A minibinder for a bacterial PAS domain

An arginine stands at one end of a run of leucines and valine on a strand of the target, a bacterial PAS domain S-box protein. A helical binder of 82 residues lies across this strand and its neighbours. Every structure and every effect on binding described here is computed, not measured.

Target sequence: MAEPALVFAEPSGVVRIWNSGAESLFGHPAAEAIGQTLDLIVPPDYRERHWAGYRAAMAASDGNIDHASFNIPALHRDGTVMRVEVRLLVLHDSRNRVAGAMAVFSADEETAPSLPRL

Starting binder: DEIEEFYDFVRTIISALKELLEKGGLDDDIFIAAIKALRRYIKYFRRYLKKKGHKDIPDDFEEDGNLLKSLEELIEEFERNR

Predicted starting complex, target first:
């Protein structure tokens, strides 16, 4: 039974929720992923861009990024790089401070718009 | 459209959280904090839609109530399993 991959990370980028869909998609058991940063699934040559975007999203305290959809490269445990669609929601606590990022991932081999289609 | 995409996204999150809870991997109070933050976001979503130009969203929009009920059920189930 295929599950959507659900990941929750603190504003720091430390993973706190990692469901069975995330285990299947990225290859890491929850026990390995929880407590690690999102570097776990970010290819090394994309990490600078990823963290710049992540930090910008966490700093947007007025909720301008309510939910967004991105197509990005992601790193599997076996070292392969895949394209994923991520739907991201930045959550805030009762004091309107950023509580973290809730994200749903799916594999997406067809949505790389810069690639030719033949 | 944007409204449908939002509710589908939230339903997907809730469905994934329900399955994770049933599998017994959630004994962390961060799960509860995340659900409460999501619940708060749903309550403010109406203001967001108005800022984006979506007028006349009914105060009794049934899908908001359904989502909030699902989140309350998740919290109750998690507390029972502690």
């Amino acid at each position: 039974m295929a599950e959507p991959a659900l990941v929750f990370a603190e504003p720091s980028g430390v993973v706190r929720i990692w469901n069975s869909g995330a285990e299947s998609l990225f290859g890491h058991p929850a026990a390995e992923a929880i407590g690690q940063t999102l570097d776990l699934i970010v290819p090394p040559d994309y990490r600078e861009r990823h963290w710049a975007g992540y930090r910008a999203a966490m700093a947007a305290s007025d909720g301008n990024i309510d939910h967004a959809s991105f197509n990005i490269p992601a790193l599997h445990r076996d070292g392969t790089v895949m394209r994923v669609e991520v739907r991201l929601l930045v959550l805030h606590d009762s004091r309107n401070r950023v509580a973290g990022a809730m994200a749903v991932f799916s594999a997406d081999e067809e949505t790389a718009p810069s690639l030719p289609r033949l | 459209d944007e409204i449908e995409e939002f509710y589908d996204f939230v339903r997907t999150i809730i469905s994934a959280l329900k399955e994770l809870l049933e599998k017994g991997g959630l004994d962390d109070d961060i799960f509860i904090a995340a659900i409460k933050a999501l619940r708060r976001y749903i309550k403010y979503f109406r203001r967001y839609l108005k800022k984006k130009g979506h007028k006349d969203i009914p105060d009794d929009f049934e899908e908001d109530g359904n989502l909030l009920k699902s989140l309350e059920e998740l919290i109750e189930e998690f507390e029972r399993n502690r």

At the start, the binder's first helix sets F9 against target H67, R87, L89 and V104, I13 against M102, and A16 against L6. From its second helix, I30 meets target F8 and R16. Each candidate makes two swaps in the binder and is compared with the parent, the best design so far.

1. Do D8→E and A16→L help or hurt predicted binding? They help, and both are carried forward. In the first helix, alanine 16 meets only target L6, whereas leucine also reaches E3 and P4. Elsewhere, binder D27 gains a salt bridge to target R16. Position 8 has no lasting contact in either form, so the leucine's longer reach is the likelier cause.

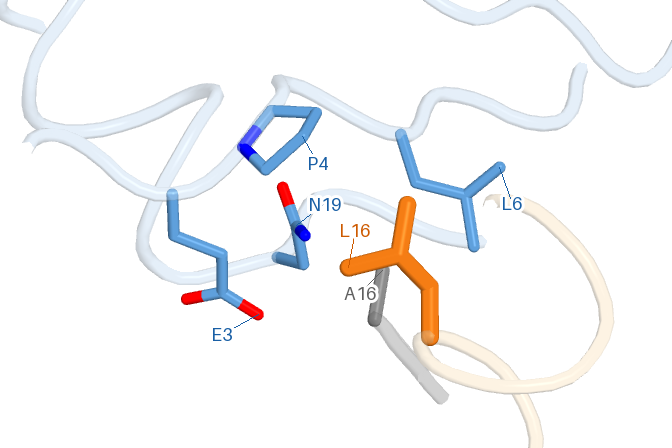
A16→L beside target E3, P4 and L6, with the old side chain gray, the new one orange and target residues blue. Each close-up shows one of several predicted models, with close polar atoms joined by dashes; the text goes by what most predictions agree on, which may be fewer bonds.

2. Are E2→D and F9→L likely to strengthen binding? No, they are probably neutral, and the parent stays. Leucine 9 meets target R87, L89 and V104 as the phenylalanine does, suggesting that this patch needs no aromatic ring. Position 2 stays clear of the target. The binder shifts, gaining contacts around target L6 and M102 but losing others at R16 and I17.

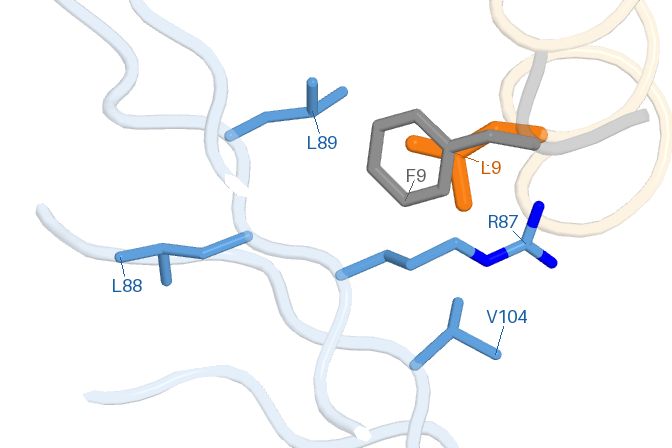
F9→L with target R87, L88, L89 and V104.

3. Could I30→V and Y41→H give the binder a tighter hold? Yes, a tighter hold is predicted, and this becomes the parent. Both sit in the second helix. Valine 30 keeps target R16 and I17 but releases F8, while position 41 trades target H67 and L89 for L89 and L91. The smaller side chains may let the binder settle differently, as it does shift, but neither swap can be credited alone.

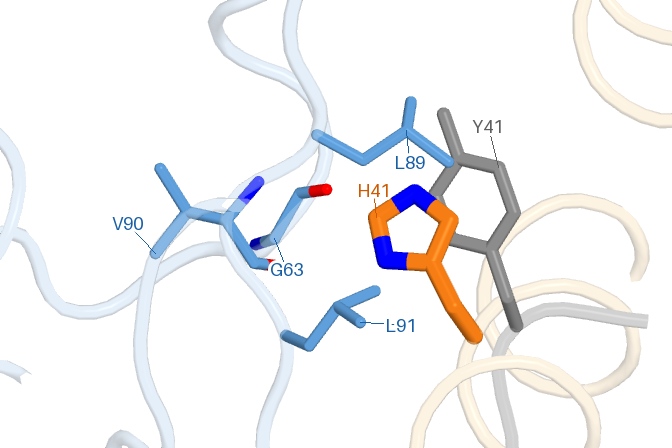
Y41→H near target L89 and L91, with the old binder overlaid on the new pose.

4. Are L16→F and R40→W bad news for predicted binding? Yes, very bad news, and both are dropped. The candidate cannot be placed reliably on the target. In the parent, L16 nestles against target E3, P4 and L6, and R40 touches H92 and hydrogen-bonds to the backbone of D93. Either bulky ring might crowd its surroundings.

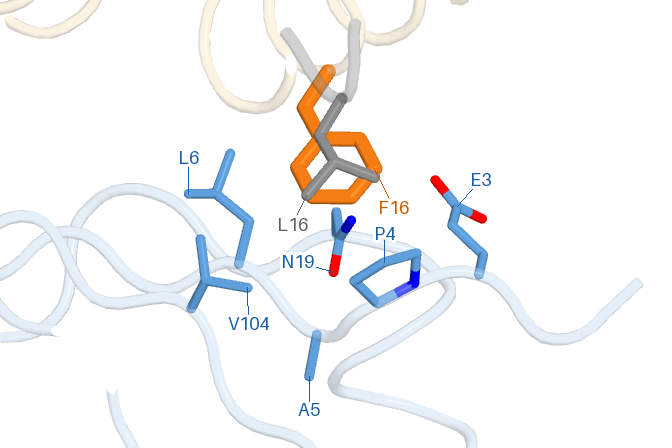
L16→F with target E3, P4 and L6.

5. Do Y44→E and I75→V help or hurt predicted binding? Neither, so the parent stands. Glutamate 44 touches target I65, where tyrosine has no steady partner, and position 75 in the third helix stays off the interface. As the binder shifts, its E5 pairs with target R87, but its F9 loses L88 and L89. These gains and losses may cancel.

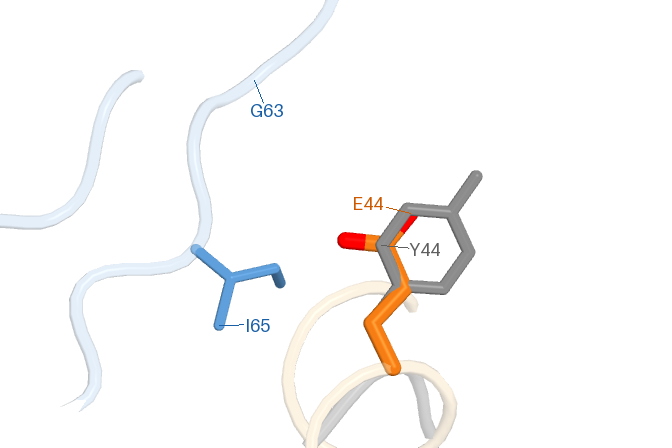
Y44→E near target G63 and I65, with the old binder overlaid on the new pose.

6. Are E2→N and H41→V likely to strengthen binding? No, they probably weaken it, and neither is kept. Histidine 41 lies against target L89 and L91, but valine only grazes L91. Position 2 gives up just a faint touch with target H67. The likelier problem is that valine, though hydrophobic, is too short to span the two leucines.

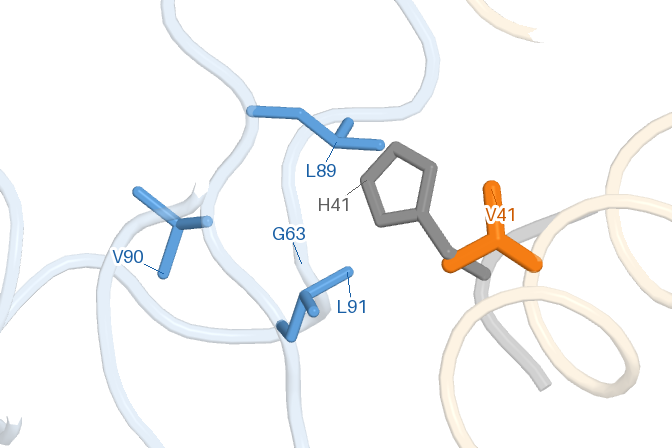
H41→V with target L89, V90 and L91.

7. Could E5→D and L16→V give the binder a tighter hold? No, the modelled hold is looser, and the parent stays. Either acid at position 5 merely brushes target R87. Valine 16 keeps target L6 but loses E3 and P4, recalling the original alanine, and the shifted binder's I13 leaves target M102. This again suggests that leucine's length matters.

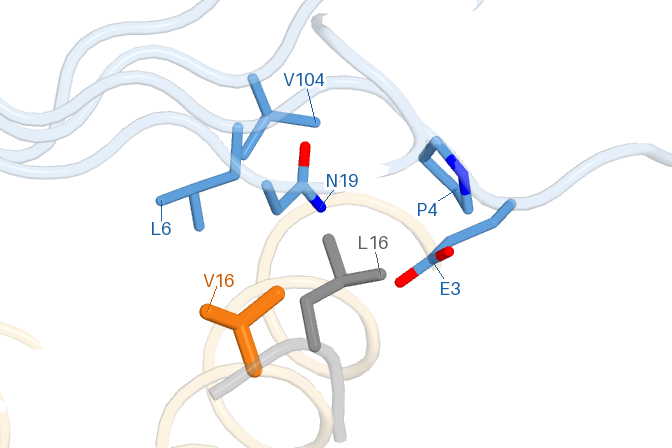
L16→V with target E3, P4 and L6.

8. Are E5→Y and F9→E bad news for predicted binding? Yes, the drop is large, and both are discarded. The binder adopts a different pose, with tyrosine 5 against target S106, A112 and P113. Glutamate 9 forms a salt bridge with target R87 and keeps V104, but loses L88 and L89. A charge pair seems a poor substitute for covering this oily patch, though the tyrosine may share the blame.

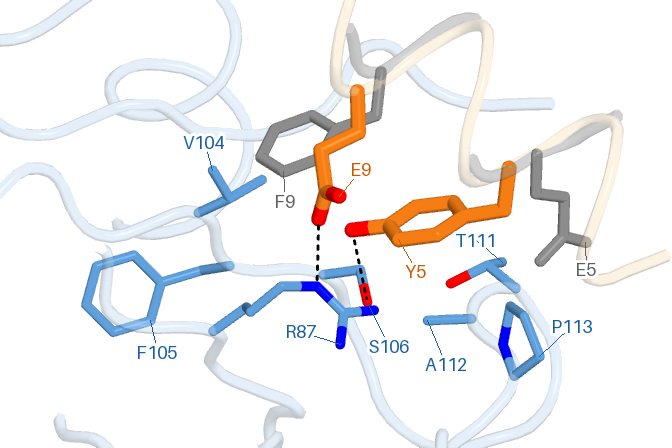
F9→E and E5→Y near target R87, V104, S106 and P113, with the old binder overlaid on the new pose.

9. Do E2→Q and A37→D help or hurt predicted binding? Neither, and the parent is unchanged. Aspartate 37 keeps the alanine's contact with target L91 and adds H92, while binder R40 moves its hydrogen bond from the backbone of target D93 to that of H92. Position 2 loses its slight contact with target H67. The charge at 37 may be tolerated because it borders a polar loop.

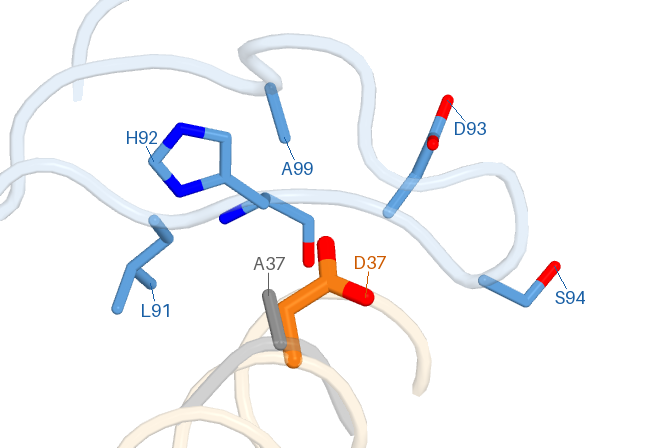
A37→D with target L91, H92 and D93.

10. Are E19→Y and F45→D likely to strengthen binding? No, they probably weaken it greatly, and both are rejected. No dependable complex emerges, even though tyrosine removes a negative charge near target E3. Binder F45 has no steady target contact, so the contacts do not explain the result. An aspartate there might disturb the binder's own fold.

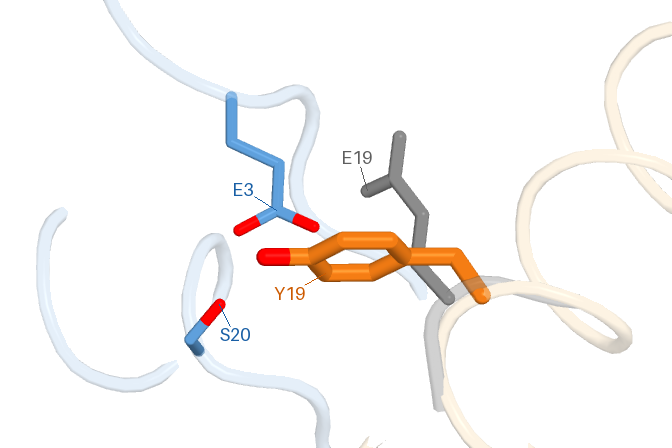
E19→Y with target E3 and S20.

11. Could E5→K and E19→Y give the binder a tighter hold? No, the predicted hold is far looser, with no trustworthy placement, and the parent remains. Lysine 5 would bring a positive charge near target R87, which could repel it. Tyrosine 19 is shared with the previous candidate, making it suspect too, but it is never tested alone.

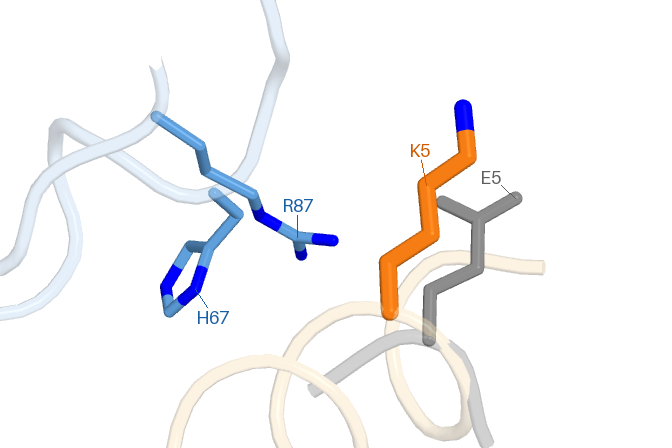
E5→K near target H67 and R87, with the variant overlaid on the parent's pose.

12. Are L16→P and H41→F bad news for predicted binding? Yes, very bad news, and neither survives. Proline 16 keeps target P4 and L6 but loses E3, and phenylalanine 41 keeps L89 but loses L91. The shifted binder gains hydrogen bonds to target E3 and S20, apparently too little to compensate. Proline lacks a backbone NH and may also distort the first helix.

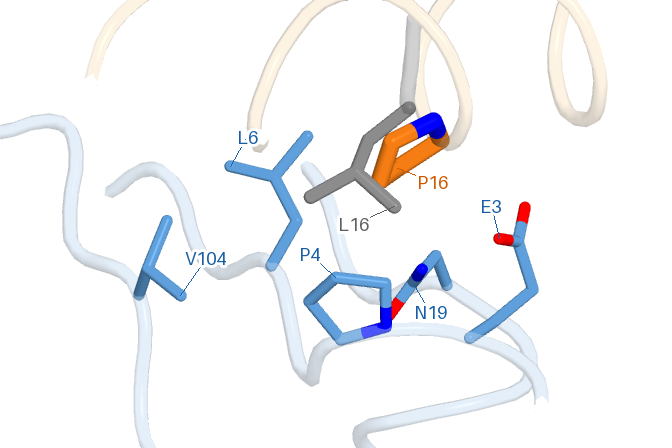
L16→P with target E3, P4 and L6.

13. Do L17→A and R40→L help or hurt predicted binding? Neither, so the parent is retained. Alanine 17 only skims target L6, which the leucine touches fully. Leucine 40 loses the hydrogen bond to the backbone of target D93 and sits loosely by H92, D93 and S94. Both original contacts appear dispensable, so losing that bond is unlikely to explain candidate 4.

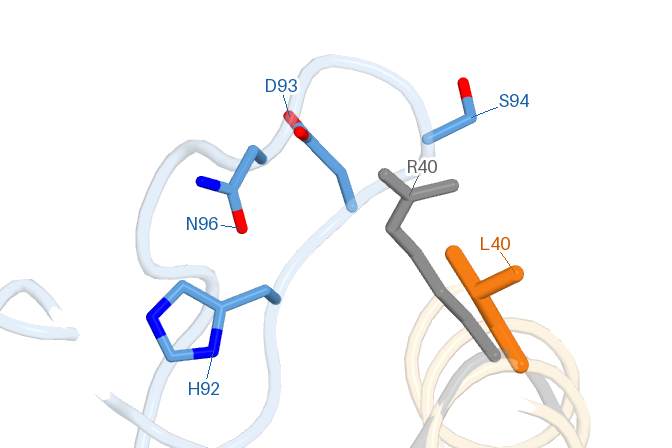
R40→L with target H92, D93, S94 and N96.

14. Are F9→R and F45→Y likely to strengthen binding? No, they probably weaken it severely, and both are set aside. The model finds no convincing arrangement. Arginine 9 would put a positive charge on the patch of target L88, L89 and V104, beside the positive R87. That seems a likelier cause than adding a hydroxyl at position 45, which has no steady target contact in the parent.

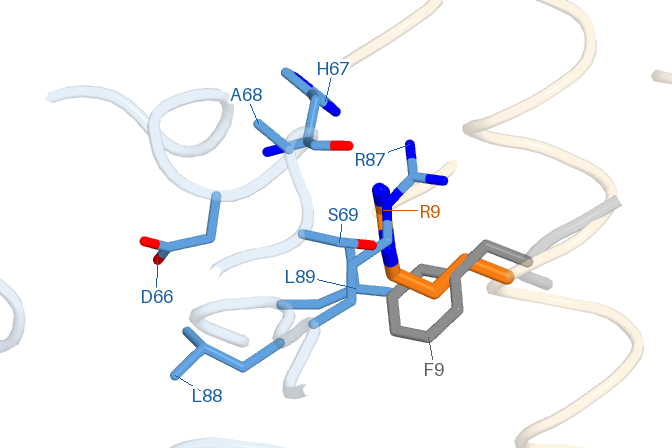
F9→R near target R87, L88 and L89, with the variant overlaid on the parent's pose.

15. Could F6→R and F9→L give the binder a tighter hold? Yes, the computed hold is tighter, and this is the new parent. Arginine 6 keeps the phenylalanine's contact with target H67 and adds a hydrogen bond to the backbone of I65. Leucine 9 preserves the contacts with target R87, L88, L89 and V104, and binder T12 now meets V104 too. Candidate 2 hints that the arginine matters more, but it had a different parent and partner swap.

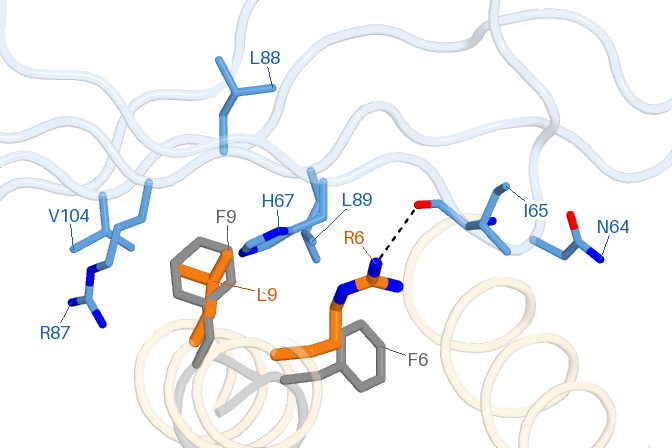
F9→L and F6→R with target I65, H67, R87, L89 and V104.

16. Are L9→F and Y48→F bad news for predicted binding? Yes, they are, and the parent stays. Phenylalanine 9 meets the same target residues as leucine, while position 48, without its hydroxyl, loses target I65. Binder R6 also leaves target H67, and binder L38 leaves L91. The larger ring at 9 might unsettle its neighbours, but the loss at 48 could equally be responsible.

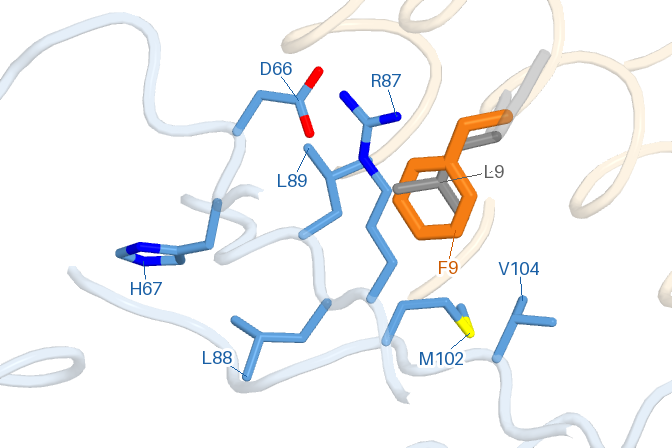
L9→F with target H67, R87, L89 and V104.

17. Do L17→F and L38→E help or hurt predicted binding? They hurt badly, and both are dropped. The binder no longer has a reliable position. In the parent, L17 rests on target L6 and L38 on target L91. Phenylalanine may overfill the first spot, and glutamate would press a charge against a hydrophobic side chain at the second.

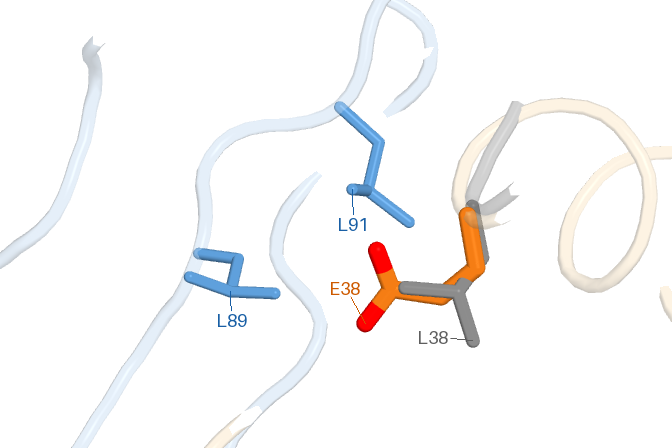
L38→E near target L89 and L91, with the variant overlaid on the parent's pose.

18. Are L9→M and I13→M likely to strengthen binding? No, they probably weaken it, and neither is adopted. Methionine 9 loses target V104. Methionine 13 keeps target L89, M102 and V104 but exchanges L6 for A103. Both remain hydrophobic, so shape may be the issue: flexible, unbranched chains could fit these strands less snugly than branched ones.

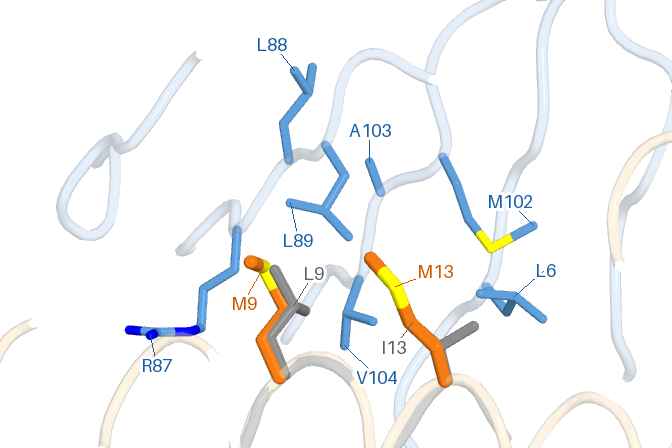
I13→M and L9→M with target L6, L89, M102, A103 and V104.

19. Could T12→D and I13→V give the binder a tighter hold? No, the predicted hold stays similar, and the parent stands. Aspartate 12 trades contact with target V104 for a salt bridge to R87. Valine 13 keeps target L6 and M102 but loses L89 and V104, which binder V10 and L16 respectively pick up. Neighbours seem to cover for the smaller side chain.

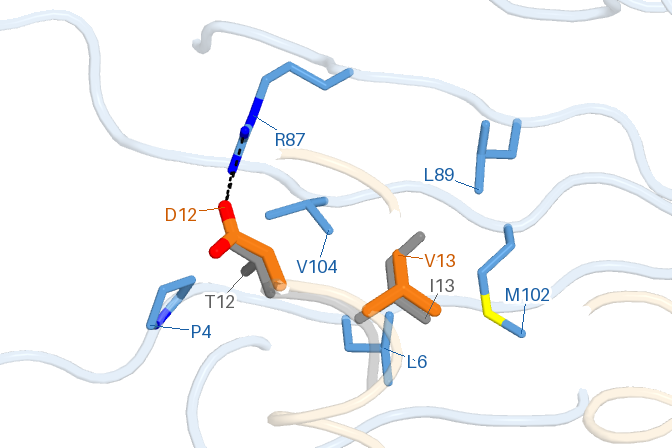
I13→V and T12→D with target L6, R87, L89, M102 and V104.

The best design overall is candidate 15, which carries F6→R, D8→E, F9→L, A16→L, I30→V and Y41→H. It is predicted to bind far better than the starting design, and its interface is modelled with confidence.

Final binder: DEIEERYELVRTIISLLKELLEKGGLDDDVFIAAIKALRRHIKYFRRYLKKKGHKDIPDDFEEDGNLLKSLEELIEEFERNR

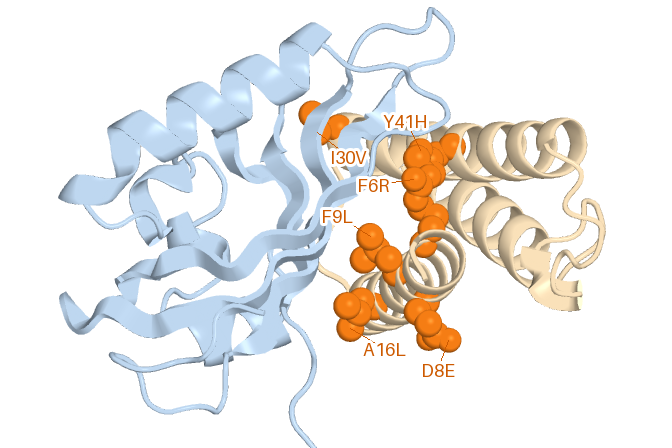
The final complex, with the target pale blue, the binder pale orange and side chains that differ from the start shown as orange spheres.

The predictions favor a binder that covers the target's hydrophobic strands with medium-sized, branched side chains. In the first helix, that means leucine at 9 against target R87, L88, L89 and V104, with phenylalanine also workable, and isoleucine or valine at 13 against L6 and M102. At 16 they favor leucine, long enough to reach target E3 and P4. In the second helix, they favor valine at 30 by target F8 and R16, leucine at 38 on L91, and histidine at 41 across L89 and L91. At the edge, arginine at 6 offers a hydrogen bond to the backbone of target I65, which binder Y48 also touches.

Because swaps come in pairs, the warnings are inferences. The predictions disfavor a charge at binder position 9 or 38, a short, bulky or helix-breaking residue at 16, valine or phenylalanine at 41, methionines at 9 and 13 together, and tyrosine at 19. Salt bridges to target R87 bring no predicted gain in the candidates that give up hydrophobic contact alongside them.